The starting design was a 68-residue minibinder, with a short strand followed by helices, modeled against a bacterial YCII-related domain-containing protein.

Target sequence: MYVAIFFQDLPGTAARRQAVVSEHRKYMEARSSQVLAAGATFTDDGKAVKGGSYVISVASMEEARAFVDNDPFTKAGLRAFVTIQPWIKAVFDGQFNIPTDDSPLYASSVA

Starting binder sequence: MEITFNLKAIKEFLKHATIDDAEFIEDLYNPFELAIREGNIDLNDPEQREVFEMAKKAYEEVQRAKAQ

This is the structural model for those sequences.
């Protein structure tokens, strides 16, 4: 199943982020086969990181929670809050992956 | 939806927050109210209530400053 993860980080944590960024990048690289997308989000002026979002492939919501909890950025206390929701790959990388008719979409129906 | 908060870190941040933190304070408060409505935050838990009240106070101070 796919899971969408959104998080916002605490302000004033740039030094703390920098101290663990290499560990975080290694963490994400080692798991890149299950990461559909990952990125940082910024303030509207683009000058500061606010947080980020992931879309990951996991077997359960429990695995998605573990993915977040084991992230070096999470362990360093950067995440102020995190949301985790089932997600369906409707359109990705220019590919349309759902029916064109009015059929219902269900996050768990893909398996 | 699952939402989790780092209550300890949010509490420590809010102890020292200023008006320069207004954007974060505004972004923080809406998820708290939503989490309460959905039962993800329990206001009968003293720790959760304390952090929520701190966030609410900070939010109200930001709103007053914007009204000036």
């Amino acid at each position: 199943m796919y899971v969408a993860i959104f998080f916002q980080d605490l302000p004033g944590t740039a030094a703390r982020r920098q101290a663990v960024v290499s560990e975080h990048r290694k963490y994400m690289e080692a798991r890149s086969s299950q990461v559909l997308a990952a990125g940082a989000t910024f303030t509207d002026d683009g000058k500061a990181v606010k947080g980020g979002s992931y879309v990951i492939s996991v077997a359960s919501m429990e695995e998605a929670r573990a993915f977040v909890d084991n992230d070096p950025f999470t362990k360093a206390g950067l995440r102020a809050f995190v949301t985790i929701q089932p997600w369906i790959k409707a359109v990705f990388d220019g590919q349309f992956n759902i029916p064109t008719d009015d059929s219902p979409l269900y996050a768990s129906s893909v398996a | 939806m699952e939402i989790t908060f780092n209550l300890k870190a949010i509490k420590e941040f809010l102890k020292h927050a200023t008006i320069d933190d207004a954007e974060f304070i505004e972004d923080l408060y809406n998820p708290f109210e939503l989490a309460i409505r959905e039962g993800n935050i329990d206001l009968n838990d003293p720790e959760q209530r304390e952090v929520f009240e701190m966030a609410k106070k900070a939010y109200e101070e930001v709103q007053r400053a914007k009204a000036q």

The binder's strand lay along a target strand, with backbone hydrogen bonds from binder E2, T4 and N6 to target I84, V82 and A80, respectively. Binder F5, L28 and P31 gathered around target F81, while binder I10, F13 and F24 covered a patch formed by target L10, P11 and A80. Salt bridges joined binder E2 to target R65 and binder D27 to target K50.

All structures here were modeled, so every effect on binding should be read as a prediction. Each mutant carried one replacement in the binder and was compared with the template, the best design up to that point.

## Mutant 1: position 27

Replacing D with A at position 27, in the second helix, left predicted binding essentially unchanged. D27 had packed against and hydrogen-bonded to target Q8, besides pairing with target K50, whereas alanine only grazed target Q8 and F81. The polar contacts apparently contributed little on balance, perhaps because water competes well for such groups. The template kept D27.

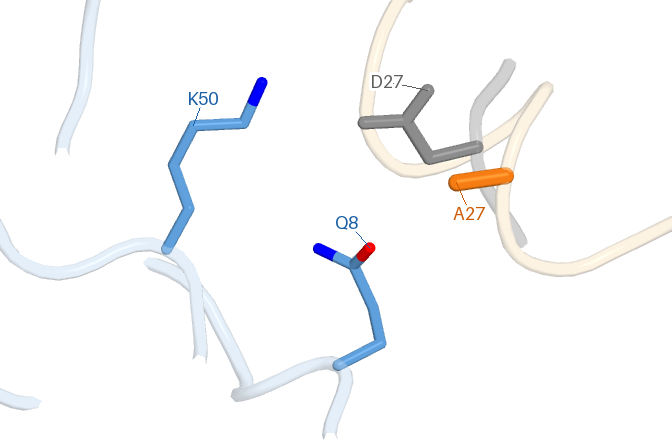
D to A at binder position 27 near target Q8 and K50, with the old side chain in gray, the new one in orange and target residues in blue. Each close-up shows one of several predicted models, with close polar atoms joined by dashes; only those that persist from model to model count as bonds in the text.

## Mutant 2: position 10

I to R at position 10, in the first helix, was predicted to impair binding severely. The isoleucine had rested on target A80, and with arginine the binder could no longer be placed reliably on the target. A long, charged side chain probably fitted poorly against this nonpolar surface. I10 was retained.

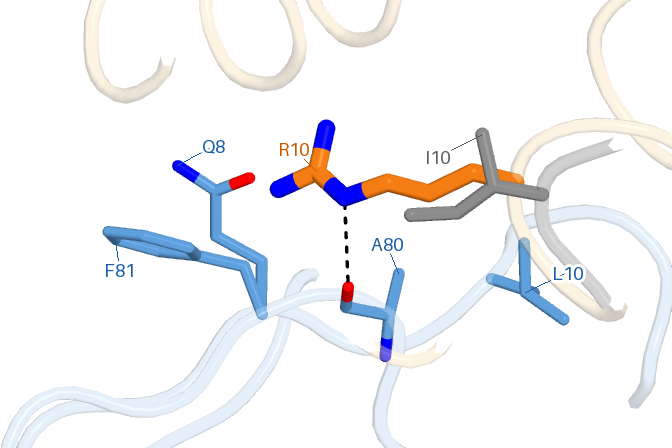
I to R at binder position 10, with target Q8, L10, A80 and F81.

## Mutant 3: position 2

The mutant with E to K at position 2 performed about as well as the template in silico. This charge reversal in the strand removed the salt bridge to target R65 but preserved the backbone hydrogen bond to target I84. Binder T4 now packed against R65 and hydrogen-bonded to it, which may have offset the loss. The replacement was not adopted.

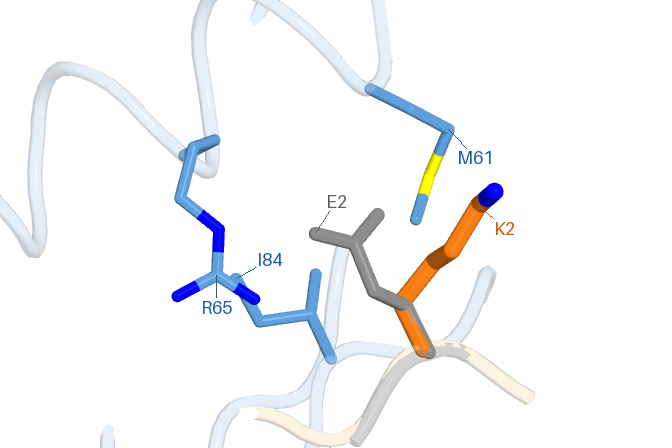
E to K at binder position 2, with target M61, R65 and I84.

## Mutant 4: position 5

F to I at position 5, also in the strand, had no clear effect on predicted binding. Isoleucine packed against target F81 as phenylalanine had, suggesting that an aromatic ring was unnecessary. Elsewhere, binder F24 moved from target Q8 and A80 toward T43 and K50, binder I3 lost target T83, and binder D27 gained a backbone hydrogen bond with target Q8. The template kept F5.

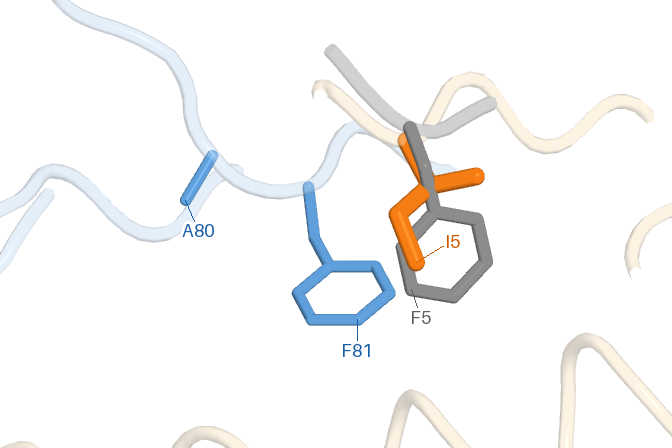
F to I at binder position 5, with target A80 and F81.

## Mutant 5: position 6

With N to L at position 6, the mutant underperformed by a wide margin in silico. N6, in the loop after the strand, had made a backbone hydrogen bond to target A80, and the mutant yielded no dependable model of the complex. Leucine can form the same backbone bond, so that contact alone did not explain the result. Asparagine often stabilizes turns and helix starts, and it may have held this loop in shape. N6 stayed.

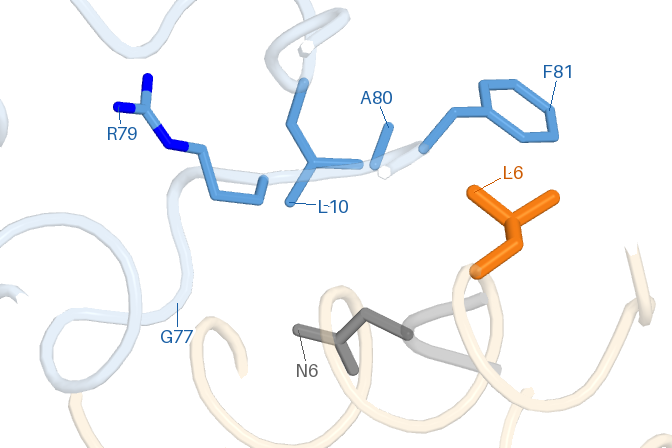
N to L at binder position 6, with target L10, G77, R79, A80 and F81.

## Mutant 6: position 2

Changing E to R at position 2 made little difference to predicted binding. Arginine gave up the salt bridge to target R65, packed against target M61 and kept the backbone bond to target I84. Binder T4 again engaged R65, while binder F24 lost contact with target Q8. Since E, K and R all served similarly, the backbone pairing seemed more important than the charge. The template was unchanged.

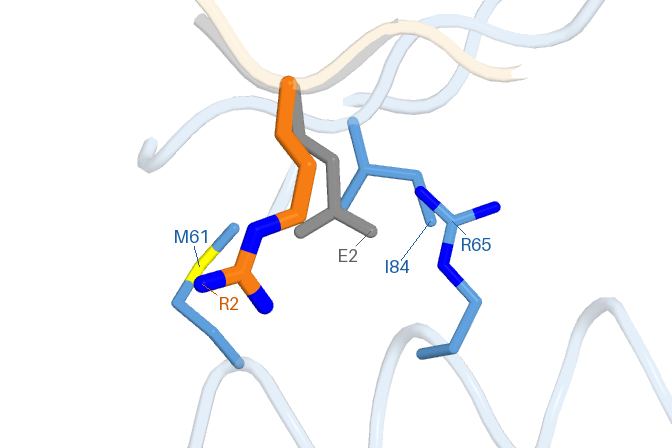
E to R at binder position 2, with target M61, R65 and I84.

## Mutant 7: position 5

F to R at position 5 was predicted to impair binding. Where phenylalanine had packed against target F81, arginine left the binder's placement uncertain. Given that isoleucine had been tolerated, the likely difficulty was a charge in a hydrophobic cluster, more than the loss of the ring. The mutant was discarded.

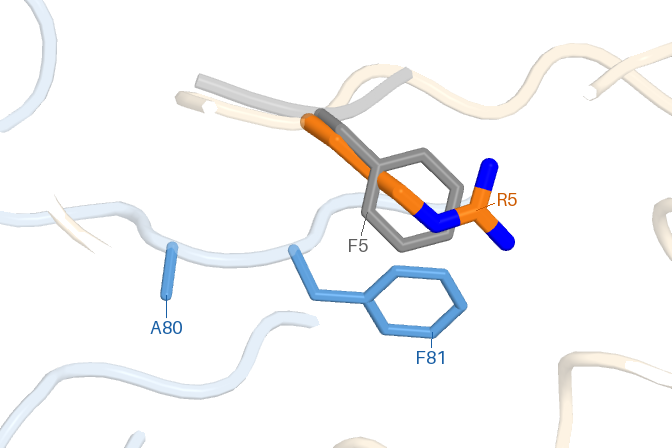
F to R at binder position 5, with target A80 and F81.

## Mutant 8: position 5

The replacement of F with P at position 5 matched the template in silico. Proline lacks a backbone NH and often disrupts strands, but the bonds to the target came from the flanking residues, and its nonpolar ring still met target F81. Binder I3 shifted from target T83 to F81, and binder I10 also reached F81, possibly making up for the smaller side chain. Binder E23 gained contact with target K50, while binder F24 lost target Q8 and A80. F5 remained.

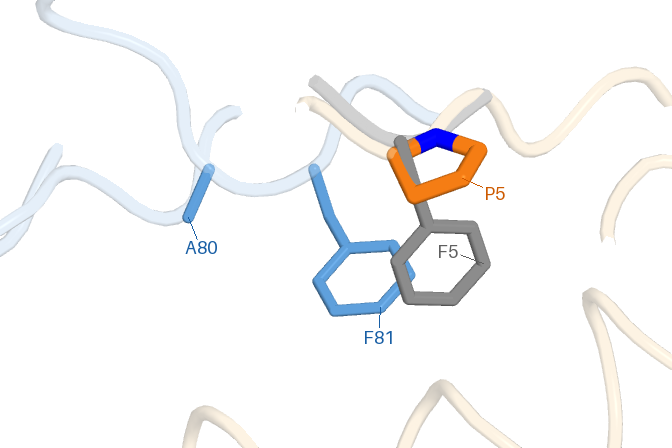
F to P at binder position 5, with target A80 and F81.

## Mutant 9: position 47

E to L at position 47, in the third helix, was neutral for predicted binding. Neither side chain made lasting contact with the target, so the added hydrophobic surface had no partner there. Binder N6 gained packing against target A80 and binder F13 lost it against target L10, with no evident net effect. The template kept E47.

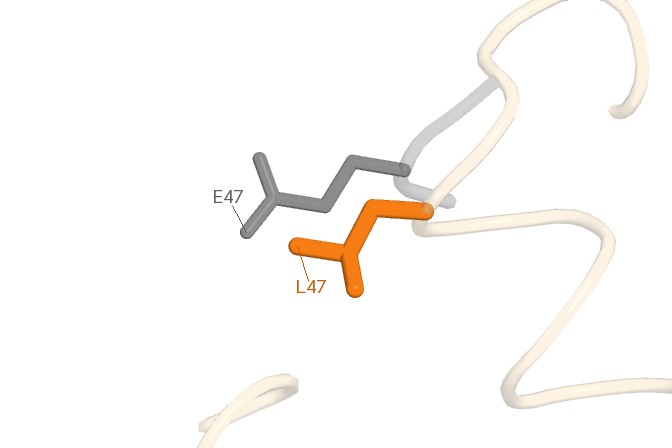
E to L at binder position 47, with no target residue close enough to be drawn.

## Mutant 10: position 24

The mutant carrying F to K at position 24 underperformed in silico. From the second helix, F24 had spread across target Q8, L10, P11 and A80, and with lysine no convincing bound arrangement emerged. A flexible, charged chain was presumably a poor substitute for a broad ring on this mostly nonpolar patch. F24 was kept.

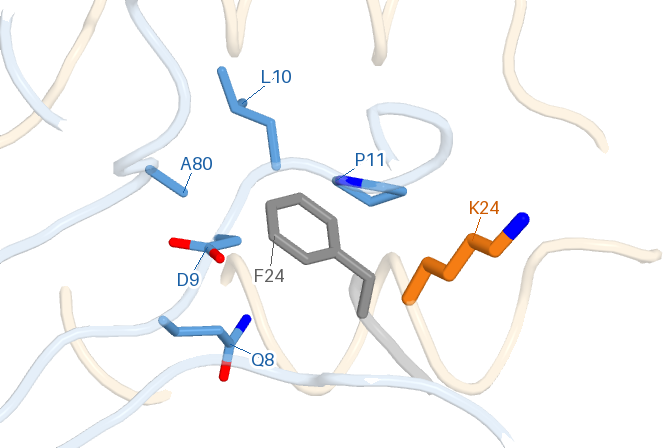
F to K at binder position 24, with target Q8, D9, L10, P11 and A80.

## Mutant 11: position 58

Predicted binding was about the same after replacing A with V at position 58. Neither residue at this third-helix site engaged the target steadily, so the extra bulk added nothing to the interface. The replacement was not carried forward.

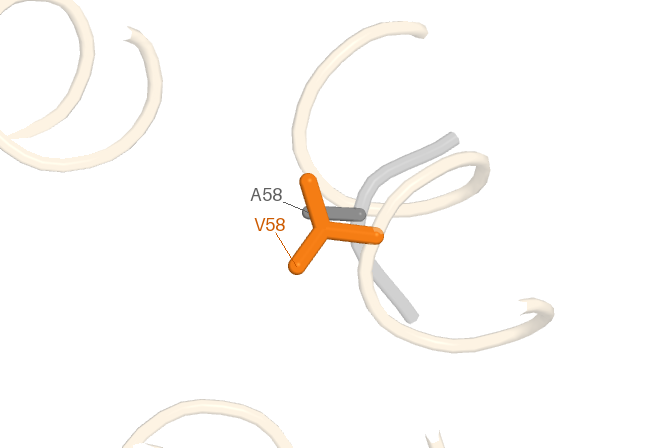
A to V at binder position 58, with no target residue close enough to be drawn.

## Mutant 12: position 9

A to E at position 9, in the first helix, was predicted to improve binding. Alanine had only brushed target L10 and G77. The longer glutamate packed against L10 and formed a salt bridge with target R16. It appeared to suit the site in two ways, with methylene groups for the leucine and a carboxylate for the arginine. This mutant became the template.

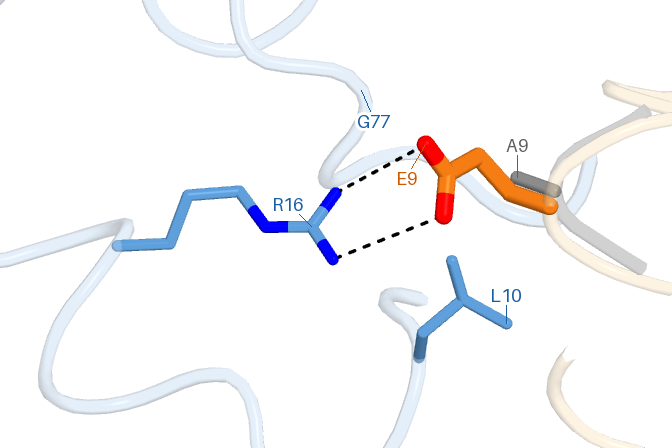
A to E at binder position 9, with target L10, R16 and G77.

## Mutant 13: position 31

With P to I at position 31, in the second helix, the mutant far outperformed the template in silico. Both residues packed against target F81, and the only new contact was between binder E23 and target D44, so the contacts did not account for so large a gain. Isoleucine may have fitted F81 more snugly, or steadied the helix by restoring the backbone NH that proline lacks. The new template carried both E9 and I31.

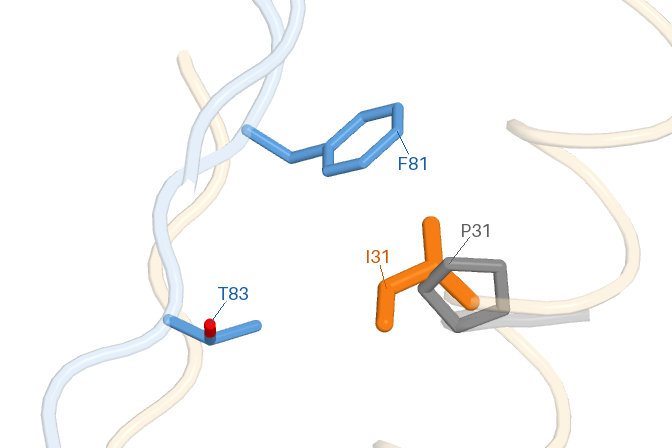
P to I at binder position 31, with target F81 and T83.

## Mutant 14: position 5

F to L at position 5 left the mutant level with the new template in silico. Leucine made only glancing contact with target A80 and F81, in place of phenylalanine's packing against F81. Together with the earlier mutants, this suggested that the position accepted nonpolar side chains of many shapes. F5 was again retained.

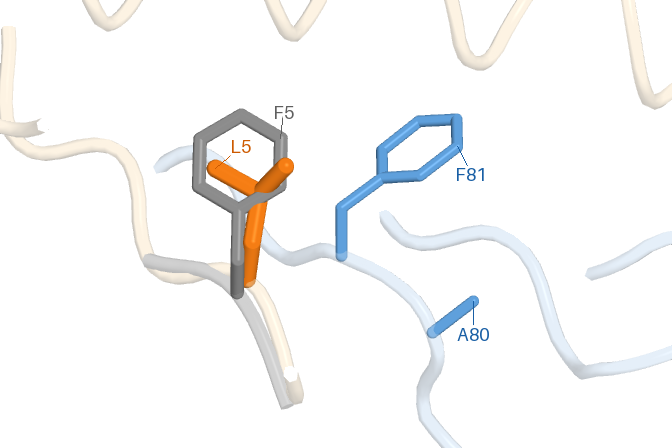
F to L at binder position 5, with target A80 and F81.

## Mutant 15: position 9

Replacing E with L at position 9 was predicted to impair binding. Leucine packed against target L10 and G77, just as glutamate did in the template, but could not form the salt bridge with target R16. Because the packing survived, the comparison pointed to the charge pair as the main source of glutamate's advantage. E9 stayed.

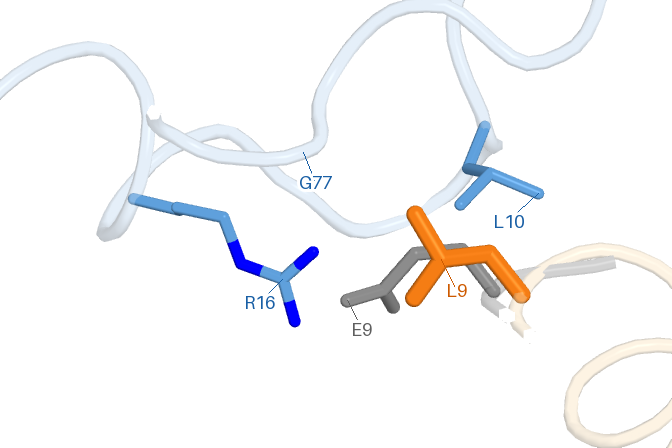
E to L at binder position 9, with target L10, R16 and G77.

## Mutant 16: position 21

D to Y at position 21, in the loop before the second helix, produced no appreciable change in predicted binding. Aspartate had scarcely reached target P11, whereas tyrosine packed against it. Aromatic rings often stack well on proline, but this contact may have been too peripheral to matter. The template kept D21.

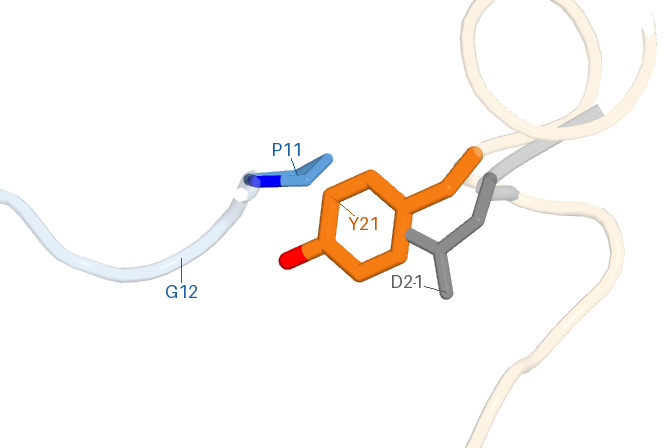
D to Y at binder position 21, with target P11 and G12.

## Mutant 17: position 24

The mutant with F to Y at position 24 was on a par with the template in silico. Tyrosine kept contact with target P11 but exchanged target L10 and A80 for Q8, T43 and K50, a more polar setting that could suit its hydroxyl. Binder I31 gained target T83, and binder D27 lost its hydrogen bond to target Q8. Unlike lysine, tyrosine preserved the ring, which seemed to be the important feature. F24 was retained.

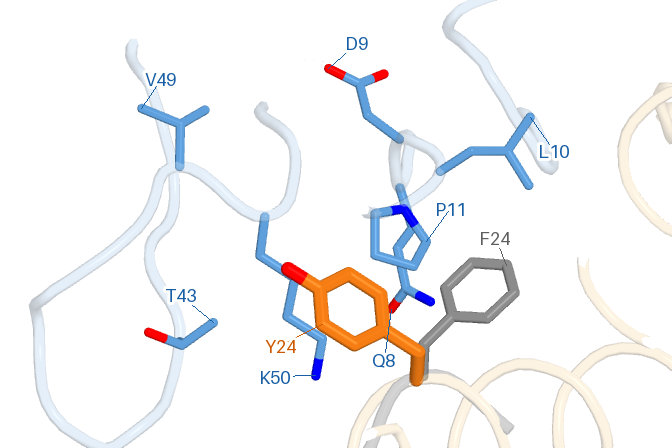
F to Y at binder position 24, with target Q8, D9, L10, P11, T43, V49 and K50.

## The resulting design

The best design combined A to E at position 9 with P to I at position 31, and it far outperformed the starting design in silico.

Final binder sequence: MEITFNLKEIKEFLKHATIDDAEFIEDLYNIFELAIREGNIDLNDPEQREVFEMAKKAYEEVQRAKAQ

Its confidently modeled interface preserved the strand pairing and both hydrophobic patches. Binder E23, though never replaced, now lay against target T43, D44 and K50. It formed a salt bridge with K50 and a hydrogen bond to the backbone of D44, although this brought it near D44's like charge.

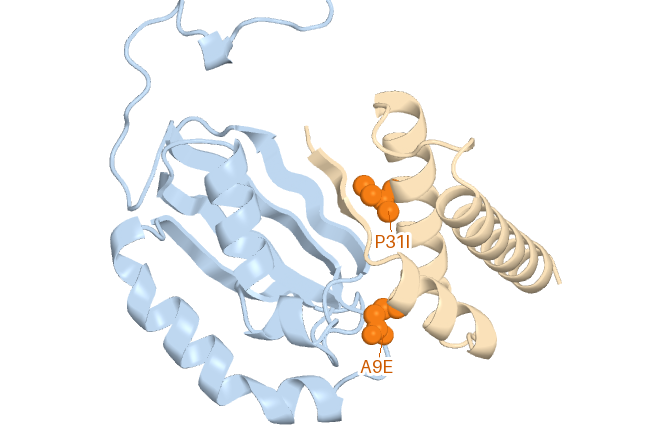
The whole final complex, with the target in pale blue, the binder in pale orange and the side chains that differ from the start as orange spheres.

## What the target wants from a binder

The predictions favored a binder that paired its backbone with target A80, V82 and I84 and covered the neighboring nonpolar surfaces. Around target F81, they preferred isoleucine to proline at binder position 31 and accepted F, I, L or P at position 5. Over target L10, P11 and A80, they favored isoleucine at binder position 10 and an aromatic ring at position 24. Glutamate at binder position 9, reaching target R16, was the one charge that clearly helped, whereas the salt bridges from positions 2 and 27 appeared dispensable.

The replacements to avoid, according to these models, were positively charged side chains at binder positions 5, 10 and 24, and leucine in place of N6 or E9. Added hydrophobic surface at the rim, at position 21, or away from the target, at positions 47 and 58, brought no predicted benefit.